Antibody substitutions at the surface of Snodgrassella PilE

Target, the type IV pilus biogenesis protein PilE: MMVYPYYRQHVLHARLQQAQAALLTNSQHLAKHYQKHISYKKSANSWPTLPISQNQHFCFRIQGNPRYTREEHYTLKAVALDTEAEPRILKLNQDGKVFLCQSSTSRCDEEEHFFSGHSQTDLNCRIFND

Starting antibody Fv: VH: QVQLQHSGGGLEQPGGSLRISCAASGFTVSDYSMSWVRQAPGKGLQWVSTITGYKGRTHYADSVRGRFTVSRDTSKNMVYLQMNSLRVEDTALYYCVKQSNAFDFWGQGTLVTVSS VL: DIQMTQSPATLSVSPGETVTLSCRASQSINDWLAWYRHKAGQAPMILVSGATDRASGAPARFSGSGYGTEFTLTITSLQSEDFAVYYCLQLDEVPFTFGQGTKVEVK

Modelled complex:
């Protein structure tokens, strides 16, 4: 009984750390892209393909339609494949700041190659220092 | 209404210095990349320099790198191009340009003439 | 550096005609292509961005097409103000580079 809650918290924390590592890898790819193009966008209407679009527990996409996003900004998001098991999400922006949000309406089965919501879809966000 | 008002052009000798300016209205300069584009007499358009909106990062054409400096004053909503070590081939009409996905809005330009 | 090549260099046409201008990039620039009309004594005017997106102030007679390395600007029913020089611009990577221009003049 006591061991199961401790073990579960350890597993969930490890999965968030793996998601953060994937977000950092994707952010390095976007930084290299920006150095060449002076834009985080692949084209006026598309984001670059991310080197890591999914791992075992999370999918990774950029937030927002690239058509309406400024070329100097992005928000990468990690959303759990099983949102009931892990409702929390991670975000990483162009400044390297990482946030943990307690819930989100974003889902991995959205039709677009980006998360279609706006900033109000992610609730109770705080800086993630792990 | 977006407007870009030029100032500071004129005649200078080779090796001299000149600063040209662009006053923006209808938008905030720090929200967009701002560019300088020039056209020498009888020639086409040439990109010179860009200052990005978010971080104010600067980029230069090779022909002006180390001689020209692009800058901005967000409190006055102004963009500047400081031109040092001027050469005859820098003679051109200089345009200030508001940039988003393209060079969307152009000022009317200011003439810089470099001759001895 | 990405070289932008425009053709033809000069086009002599009558008002009311439909014309097509070409722009070729030396490497793929996806859709990072814009078109401008430049009348003597005026600032350049954007016509098209993102290769195909007509600018909000541009007349409906202008349309752009292309992706990658080959791009066209079509002007349907040419008006008197359309006798000017036209430039394409790539914004895919620095240095941003223009084509040499296509002059459209009265026949």
């Amino acid at each position: 009984m006591m061991v199961y809650p401790y073990y579960r918290q350890h597993v969930l924390h490890a999965r968030l750390q793996q998601a953060q590592a994937a977000l950092l890898t994707n952010s390095q790819h976007l930084a290299k892209h920006y150095q060449k193009h002076i834009s985080y966008k692949k084209s006026a209407n598309s984001w670059p393909t991310l080197p890591i679009s999914q791992n075992q527990h999370f999918c990774f996409r950029i937030q927002g339609n690239p058509r309406y996003t400024r070329e100097e900004h992005y928000t990468l998001k990690a959303v759990a494949l099983d949102t009931e098991a892990e409702p929390r999400i991670l975000k990483l922006n162009q400044d390297g700041k990482v946030f943990l949000c307690q819930s989100s309406t974003s889902r991995c089965d959205e039709e677009e190659h980006f998360f279609s919501g706006h900033s109000q879809t992610d609730l109770n966000c705080r800086i993630f220092n792990d | 209404q977006v407007q870009l008002q030029h100032s500071g052009g004129g005649l200078e000798q080779p090796g001299g210095s000149l600063r040209i300016s662009c006053a923006a209205s209808g938008f905030t300069v720090s929200d967009y990349s701002m560019s300088w584009v020039r056209q020498a007499p009888g020639k086409g358009l040439q990109w010179v320099s860009t200052i990005t909106g978010y971080k104010g990062r600067t980029h230069y054409a090779d022909s002006v790198r180390g001689r020209f400096t692009v800058s901005r004053d967000t409190s006055k909503n102004m963009v500047y191009l400081q031109m040092n070590s001027l050469r005859v081939e820098d003679t051109a009409l200089y345009y200030c340009v508001k940039q988003s996905n393209a060079f969307d809005f152009w000022g009317q330009g200011t003439l810089v003439t470099v001759s001895s | 550096d990405i070289q932008m090549t425009q053709s033809p260099a000069t086009l002599s046409v009558s008002p009311g005609e439909t014309v097509t201008l070409s722009c070729r990039a030396s490497q793929s620039i996806n859709d990072w292509l814009a078109w401008y009309r430049h009348k003597a004594g005026q600032a350049p005017m954007i016509l098209v961005s993102g290769a195909t997106d007509r600018a909000s102030g541009a007349p409906a007679r202008f349309s752009g097409s292309g992706y990658g390395t080959e791009f066209t600007l079509t002007i349907t029913s040419l008006q008197s103000e359309d006798f000017a020089v036209y430039y394409c611009l790539q914004l895919d990577e620095v240095p941003f580079t223009f084509g040499q221009g296509t002059k459209v003049e009265v026949k």

The site comprises target Tyr34, Lys36 and His37 in helices, together with loop residues Ile38 to Ala44, Arg67, Arg70 to His73, Gln94 and Asp95. Antibody residues are marked HC (heavy chain) or LC (light chain) and numbered sequentially along each chain; unmarked residues belong to the target. Every structure and outcome here is computed, and none is measured. Each candidate is built on and compared with the working design, the best one so far.

1. Problem: What does LC E93W, an acid replaced by a large aromatic in CDR-L3, do? Solution: Predicted binding is reduced. LC Glu93 lies against Lys36 and forms a salt bridge with it, which tryptophan cannot do. The candidate has no reliable modelled pose, so blaming the lost charge or the added bulk is an inference.

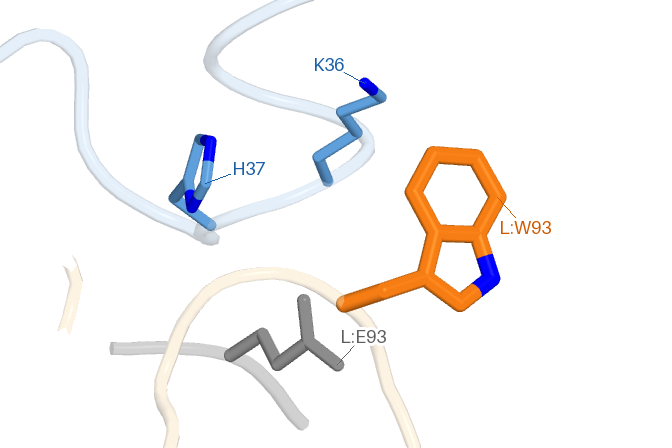
LC E93W near target Lys36 and His37, with the old side chain gray, the new one orange and target residues blue. The close-ups each come from a single predicted structure, whose polar contacts are dashed; only those that persist from model to model count as bonds in the text.

2. Problem: How does HC Y32F + N101F, in CDR-H1 and CDR-H3, fare? Solution: The pair is predicted to be deleterious. HC Tyr32 rests on Arg70, and HC Asn101 hydrogen-bonds to Lys41. Both substitutions remove polar groups, and a phenyl ring cannot replace the amide's bond. The candidate's placement is uncertain, and the two effects cannot be separated.

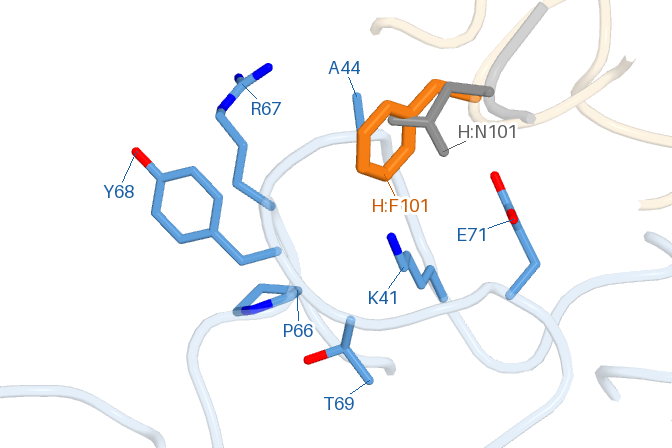
HC N101F with target Lys41, Ala44, Arg67, Glu71 and neighbors.

3. Problem: What follows from HC Y54F + LC V94E, in CDR-H2 and CDR-L3? Solution: Predicted affinity decreases. HC Tyr54 sits among Glu72, His73, Gln94 and Asp95, hydrogen-bonding to Asp95, while LC Val94 touches Ile38. No dependable pose emerges. Removing the hydroxyl or setting a charge beside hydrophobic Ile38 could each be costly.

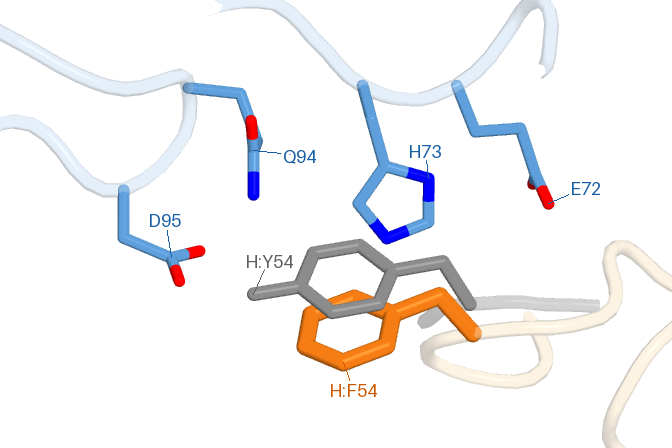
HC Y54F, laid onto the earlier design's pose, with target Glu72, His73, Gln94 and Asp95.

4. Problem: Does HC Q99N, which shortens a CDR-H3 amide by one carbon, matter? Solution: It is expected to hurt. HC Gln99 only grazes Glu71, and the candidate cannot be placed with confidence. So faint a contact does not explain the result.

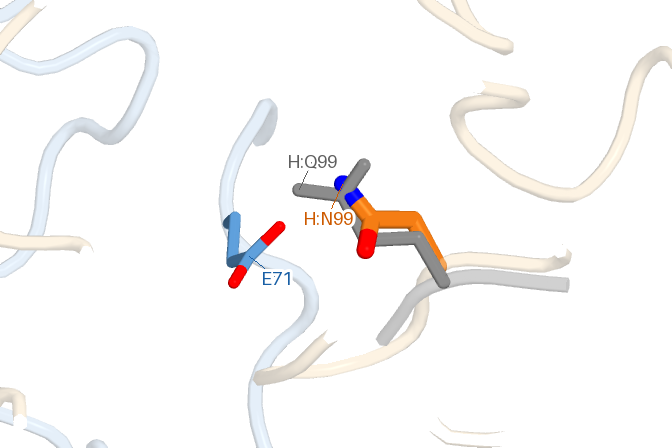
HC Q99N beside target Glu71.

5. Problem: What does HC R57I + LC D92Y, removing a charge from each of CDR-H2 and CDR-L3, do? Solution: Predicted binding is improved, and this becomes the working design. HC Arg57 only brushes Tyr34, and HC Ile57 has no lasting target contact. LC Tyr92 keeps the backbone hydrogen bond to His37 and trades the aspartate's side-chain bond for packing against that residue. An aromatic ring plausibly suits the flat imidazole, although either substitution may contribute.

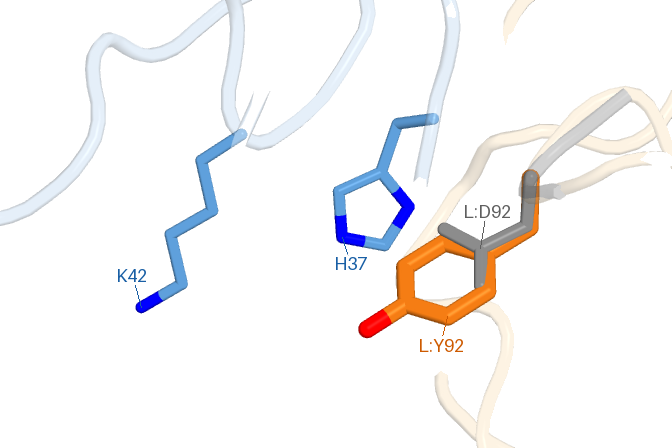
LC D92Y with target His37 and Lys42.

6. Problem: How do the adjacent CDR-L3 substitutions LC Y92I + E93S fare? Solution: Predicted affinity decreases sharply. In the working design, LC Tyr92 packs against His37 and LC Glu93 against Lys36. Branched isoleucine lacks a flat face, and serine is short and uncharged, so both contacts may suffer. The model offers no trustworthy pose to check this.

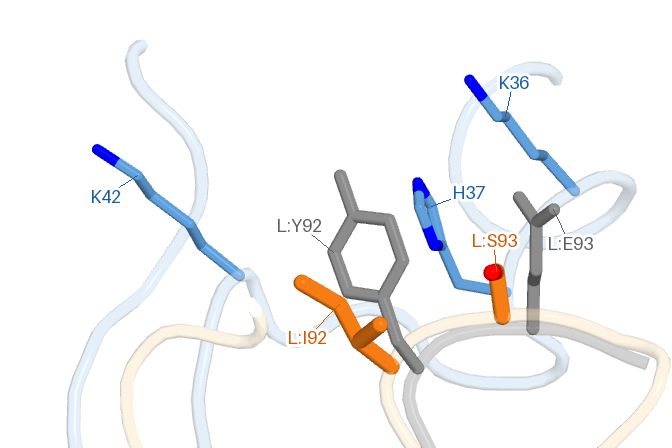
LC Y92I + E93S with target Lys36, His37 and Lys42.

7. Problem: What is the effect of HC Y54P + LC W32V, in CDR-H2 and CDR-L1? Solution: The combination is expected to hurt. HC Tyr54 bonds to Glu72 through its backbone and to Asp95 through its side chain; proline has neither a backbone NH nor a hydroxyl. LC Trp32 spreads across Ser39, Lys41, Lys42 and Ser43 and bonds to the Lys42 backbone, a role valine is too small and nonpolar to fill. With the pose unresolved, either loss could be responsible.

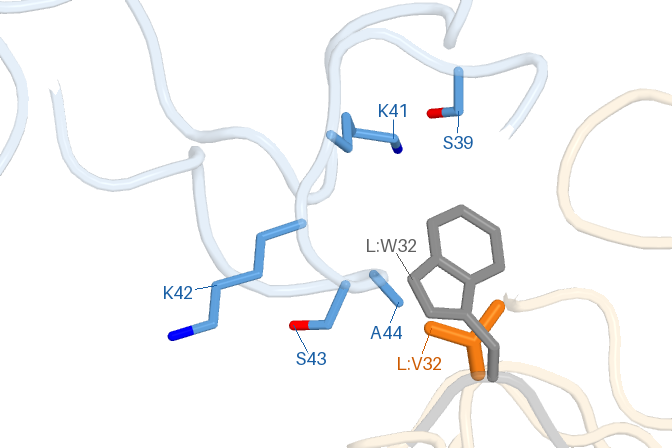
LC W32V with target Ser39 and Lys41 to Ala44.

8. Problem: What happens when HC D31E lengthens an acid in CDR-H1? Solution: Predicted binding is essentially unchanged. HC Asp31 packs against Arg70 and forms a salt bridge with it. HC Glu31 retains the bridge, while HC Tyr32 picks up packing on Arg70. The flexible arginine apparently accommodates either length. The working design keeps aspartate.

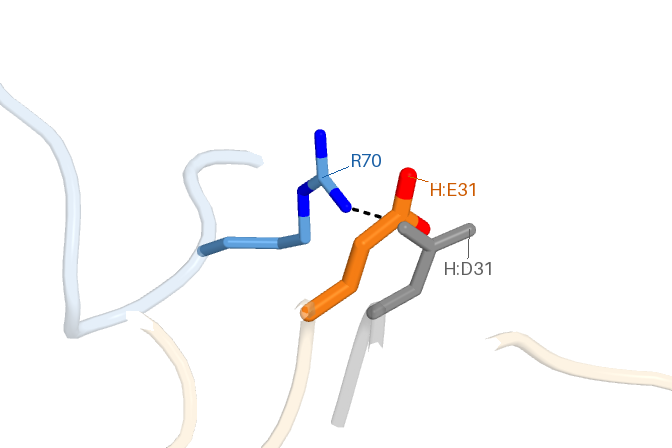
HC D31E beside target Arg70.

9. Problem: How does HC Y32F + N101R, in CDR-H1 and CDR-H3, compare? Solution: Predicted affinity increases, and both substitutions are carried forward. HC Phe32 lightly touches Arg70 and Glu72, where the tyrosine has no steady contact in the preceding design. HC Arg101 gives up the asparagine's bond to Lys41 and packs on Ala44 and Glu71, despite the like charge of nearby Arg67. LC Val94 also gains a backbone-to-backbone hydrogen bond with Lys36. Arginine's reach toward acidic Glu71 may help, but this pair does not isolate it.

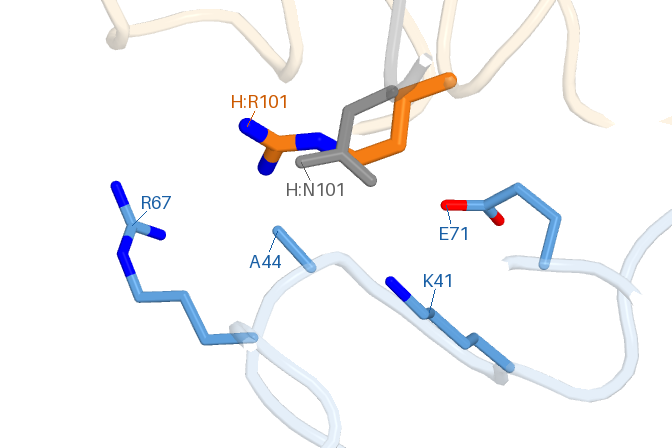
HC N101R with target Lys41, Ala44, Arg67 and Glu71.

10. Problem: What does LC Y92M, a flexible chain in place of a ring, do? Solution: It is predicted to be deleterious. LC Met92 preserves both the backbone bond and the packing with His37, so the kinds of contact do not explain the drop. A rigid ring may simply fit the histidine more closely.

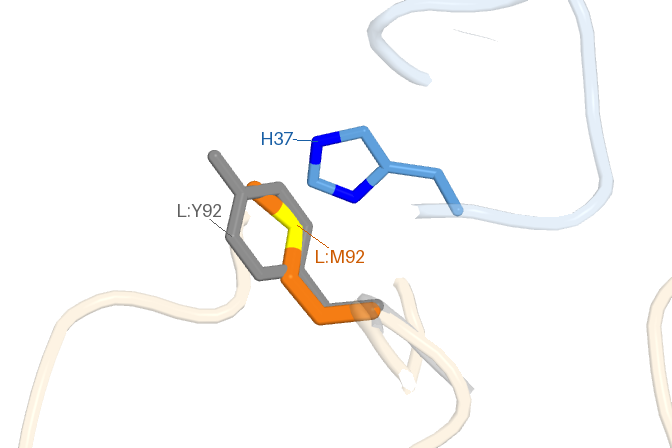
LC Y92M beside target His37.

11. Problem: What comes of HC H59V + LC Y92R, in CDR-H2 and CDR-L3? Solution: Predicted binding is greatly reduced. HC His59 packs on Ile38, which the shorter valine may not reach. Arginine replaces the ring on His37 and brings positive charge to a lysine-rich stretch of the target. Both explanations are tentative, since no convincing pose is found.

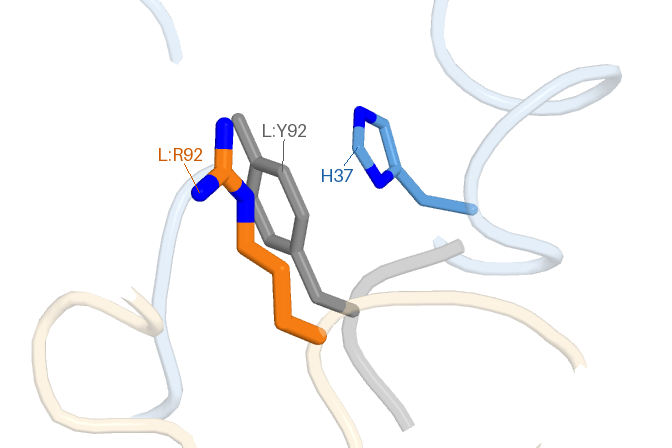
LC Y92R beside target His37.

12. Problem: How does LC D31T + Y92K, in CDR-L1 and CDR-L3, fare? Solution: It is expected to hurt badly. LC Asp31 touches Ser43 and hydrogen-bonds to the Ala44 backbone, and LC Tyr92 lies on His37. Removing an acid and adding a lysine makes the light chain more positive opposite Lys36, Lys41 and Lys42. Repulsion is plausible, though the candidate's position remains unsettled.

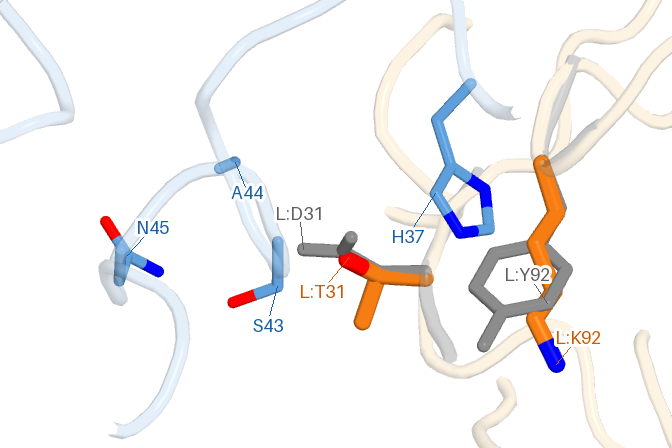
LC D31T + Y92K, laid onto the earlier design's pose, with target His37, Ser43, Ala44 and Asn45.

13. Problem: What is the result of HC S30T + R101F, in CDR-H1 and CDR-H3? Solution: Predicted affinity decreases. HC Thr30 just reaches Glu72, where serine has no steady contact. HC Phe101 still packs on Ala44 and Glu71 and removes the like charge near Arg67. Elsewhere, HC Asp31 gains a salt bridge with Arg70, and HC Tyr54 loses a bond to the Gln94 backbone. This polar patch may prefer arginine to a phenyl ring, but the threonine could share the blame.

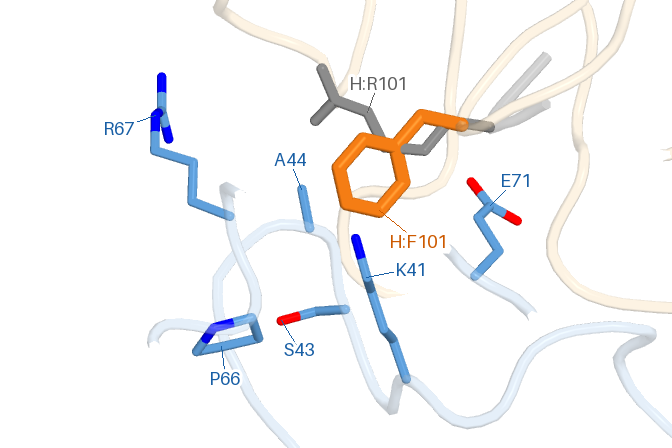
HC R101F with target Lys41, Ala44, Arg67, Glu71 and neighbors.

14. Problem: What does LC Y92T, a small polar residue in CDR-L3, do alone? Solution: Predicted binding is strongly reduced, and no firm pose is obtained. Threonine has a hydroxyl but little surface to replace the ring on His37. Like isoleucine, it branches next to the backbone, which might also disturb the backbone bond to that histidine.

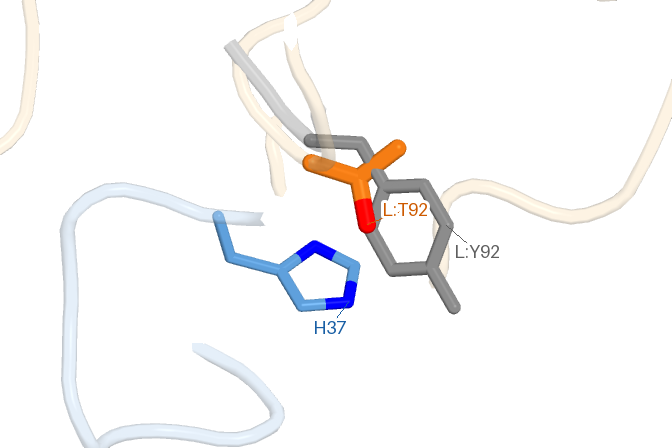
LC Y92T beside target His37.

15. Problem: What about LC N30S + L91Y, in CDR-L1 and CDR-L3? Solution: The pair is predicted to be deleterious. LC Asn30 hydrogen-bonds to the Lys42 backbone, whereas the shorter serine merely skims Lys42 and Ser43. LC Tyr91, like the leucine, hardly meets His37. LC Asp31 also loses its bond to the Ala44 backbone, and HC Thr52 its packing on Ile38. A loosened hold on the target loop is a likely cause, though neither substitution is tested alone.

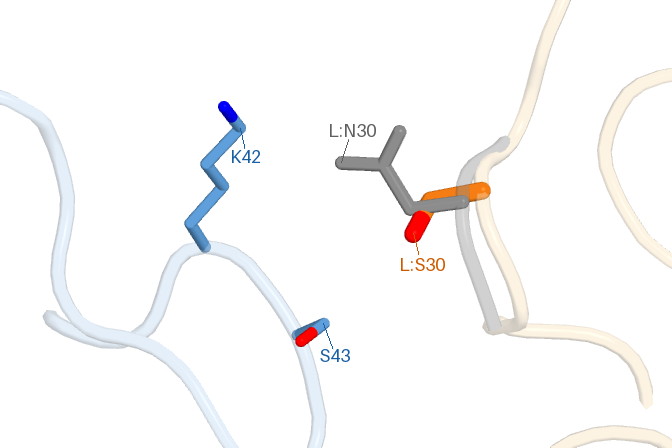
LC N30S with target Lys42 and Ser43.

16. Problem: What happens when HC D31G removes a CDR-H1 side chain? Solution: The substitution is predicted to be about neutral. In this working design, HC Asp31 hydrogen-bonds to Arg70 through its backbone, and glycine does the same. The side chain therefore seems dispensable, and the candidate is not adopted.

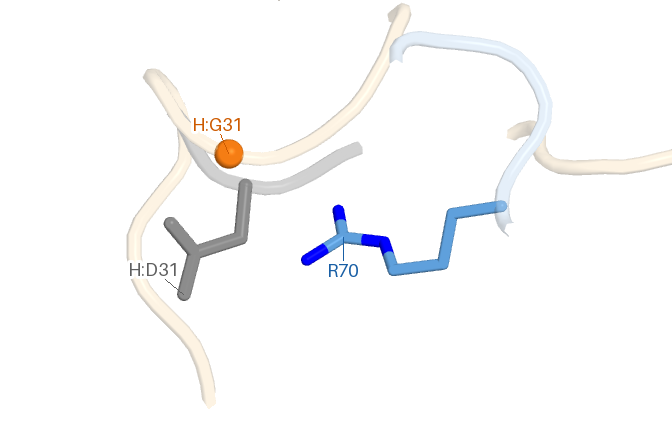
HC D31G beside target Arg70.

17. Problem: What does HC S33Y, enlarging a CDR-H1 side chain, do? Solution: It is predicted to be beneficial and enters the working design. HC Ser33 scarcely reaches Tyr34 and Ile38. HC Tyr33 packs on Ile38, Glu71 and Glu72 and hydrogen-bonds to the Ile38 backbone, apparently filling space between two target segments. CDR-H2 adjusts as well. HC Thr52 trades packing on Tyr34 and Ile38 for a bond to Glu72, HC Tyr54 trades its Gln94 backbone bond for packing on His73, and HC Lys55 settles against Tyr34.

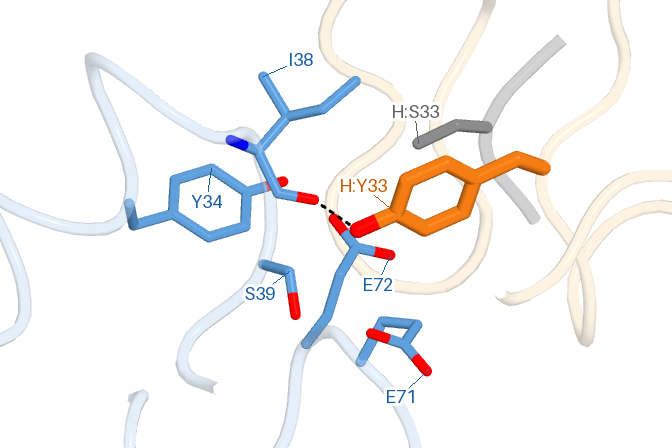
HC S33Y with target Tyr34, Ile38, Ser39, Glu71 and Glu72.

The best design overall carries HC Y32F + S33Y + R57I + N101R and LC D92Y. Its predicted binding is greatly improved over the start, and its modelled interface is moderately confident.

Final sequence: VH: QVQLQHSGGGLEQPGGSLRISCAASGFTVSDFYMSWVRQAPGKGLQWVSTITGYKGITHYADSVRGRFTVSRDTSKNMVYLQMNSLRVEDTALYYCVKQSRAFDFWGQGTLVTVSS VL: DIQMTQSPATLSVSPGETVTLSCRASQSINDWLAWYRHKAGQAPMILVSGATDRASGAPARFSGSGYGTEFTLTITSLQSEDFAVYYCLQLYEVPFTFGQGTKVEVK

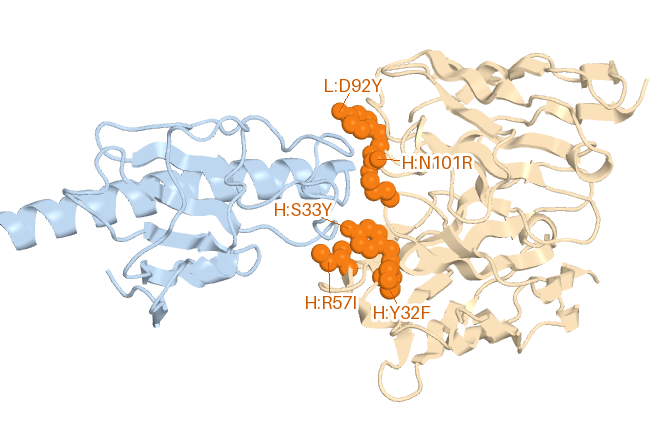
The final complex, with the target pale blue, the antibody pale orange and side chains that differ from the start as orange spheres.

The predictions favor tyrosine at two positions: HC 33, spanning Ile38, Glu71 and Glu72, and LC 92, against His37. Single substitutions support both. They also favor keeping LC Glu93 by Lys36 and HC Gln99, the latter for unclear reasons. HC 31 is more forgiving, accepting aspartate, glutamate or glycine opposite Arg70.

Evidence from paired substitutions is less direct. It favors HC Tyr54 against Glu72 and Asp95, HC Arg101 near Ala44, and LC Asn30, Asp31 and Trp32 for hydrogen bonds to the backbone of Lys42 and Ala44. In the final model, HC Thr52, Gly53 and Lys55 also bond to Glu72, HC His59 and LC Phe96 pack on Ile38, and LC Asp53 pairs with Arg67.

The predictions argue against branched or positively charged residues at LC 92, shrinking the side chains that hold the Ser39 to Ala44 loop, and phenylalanine at HC 54 or HC 101. Overall, they favor aromatic side chains that combine broad packing with hydrogen bonds, and a light chain that keeps its acids near the target's lysines.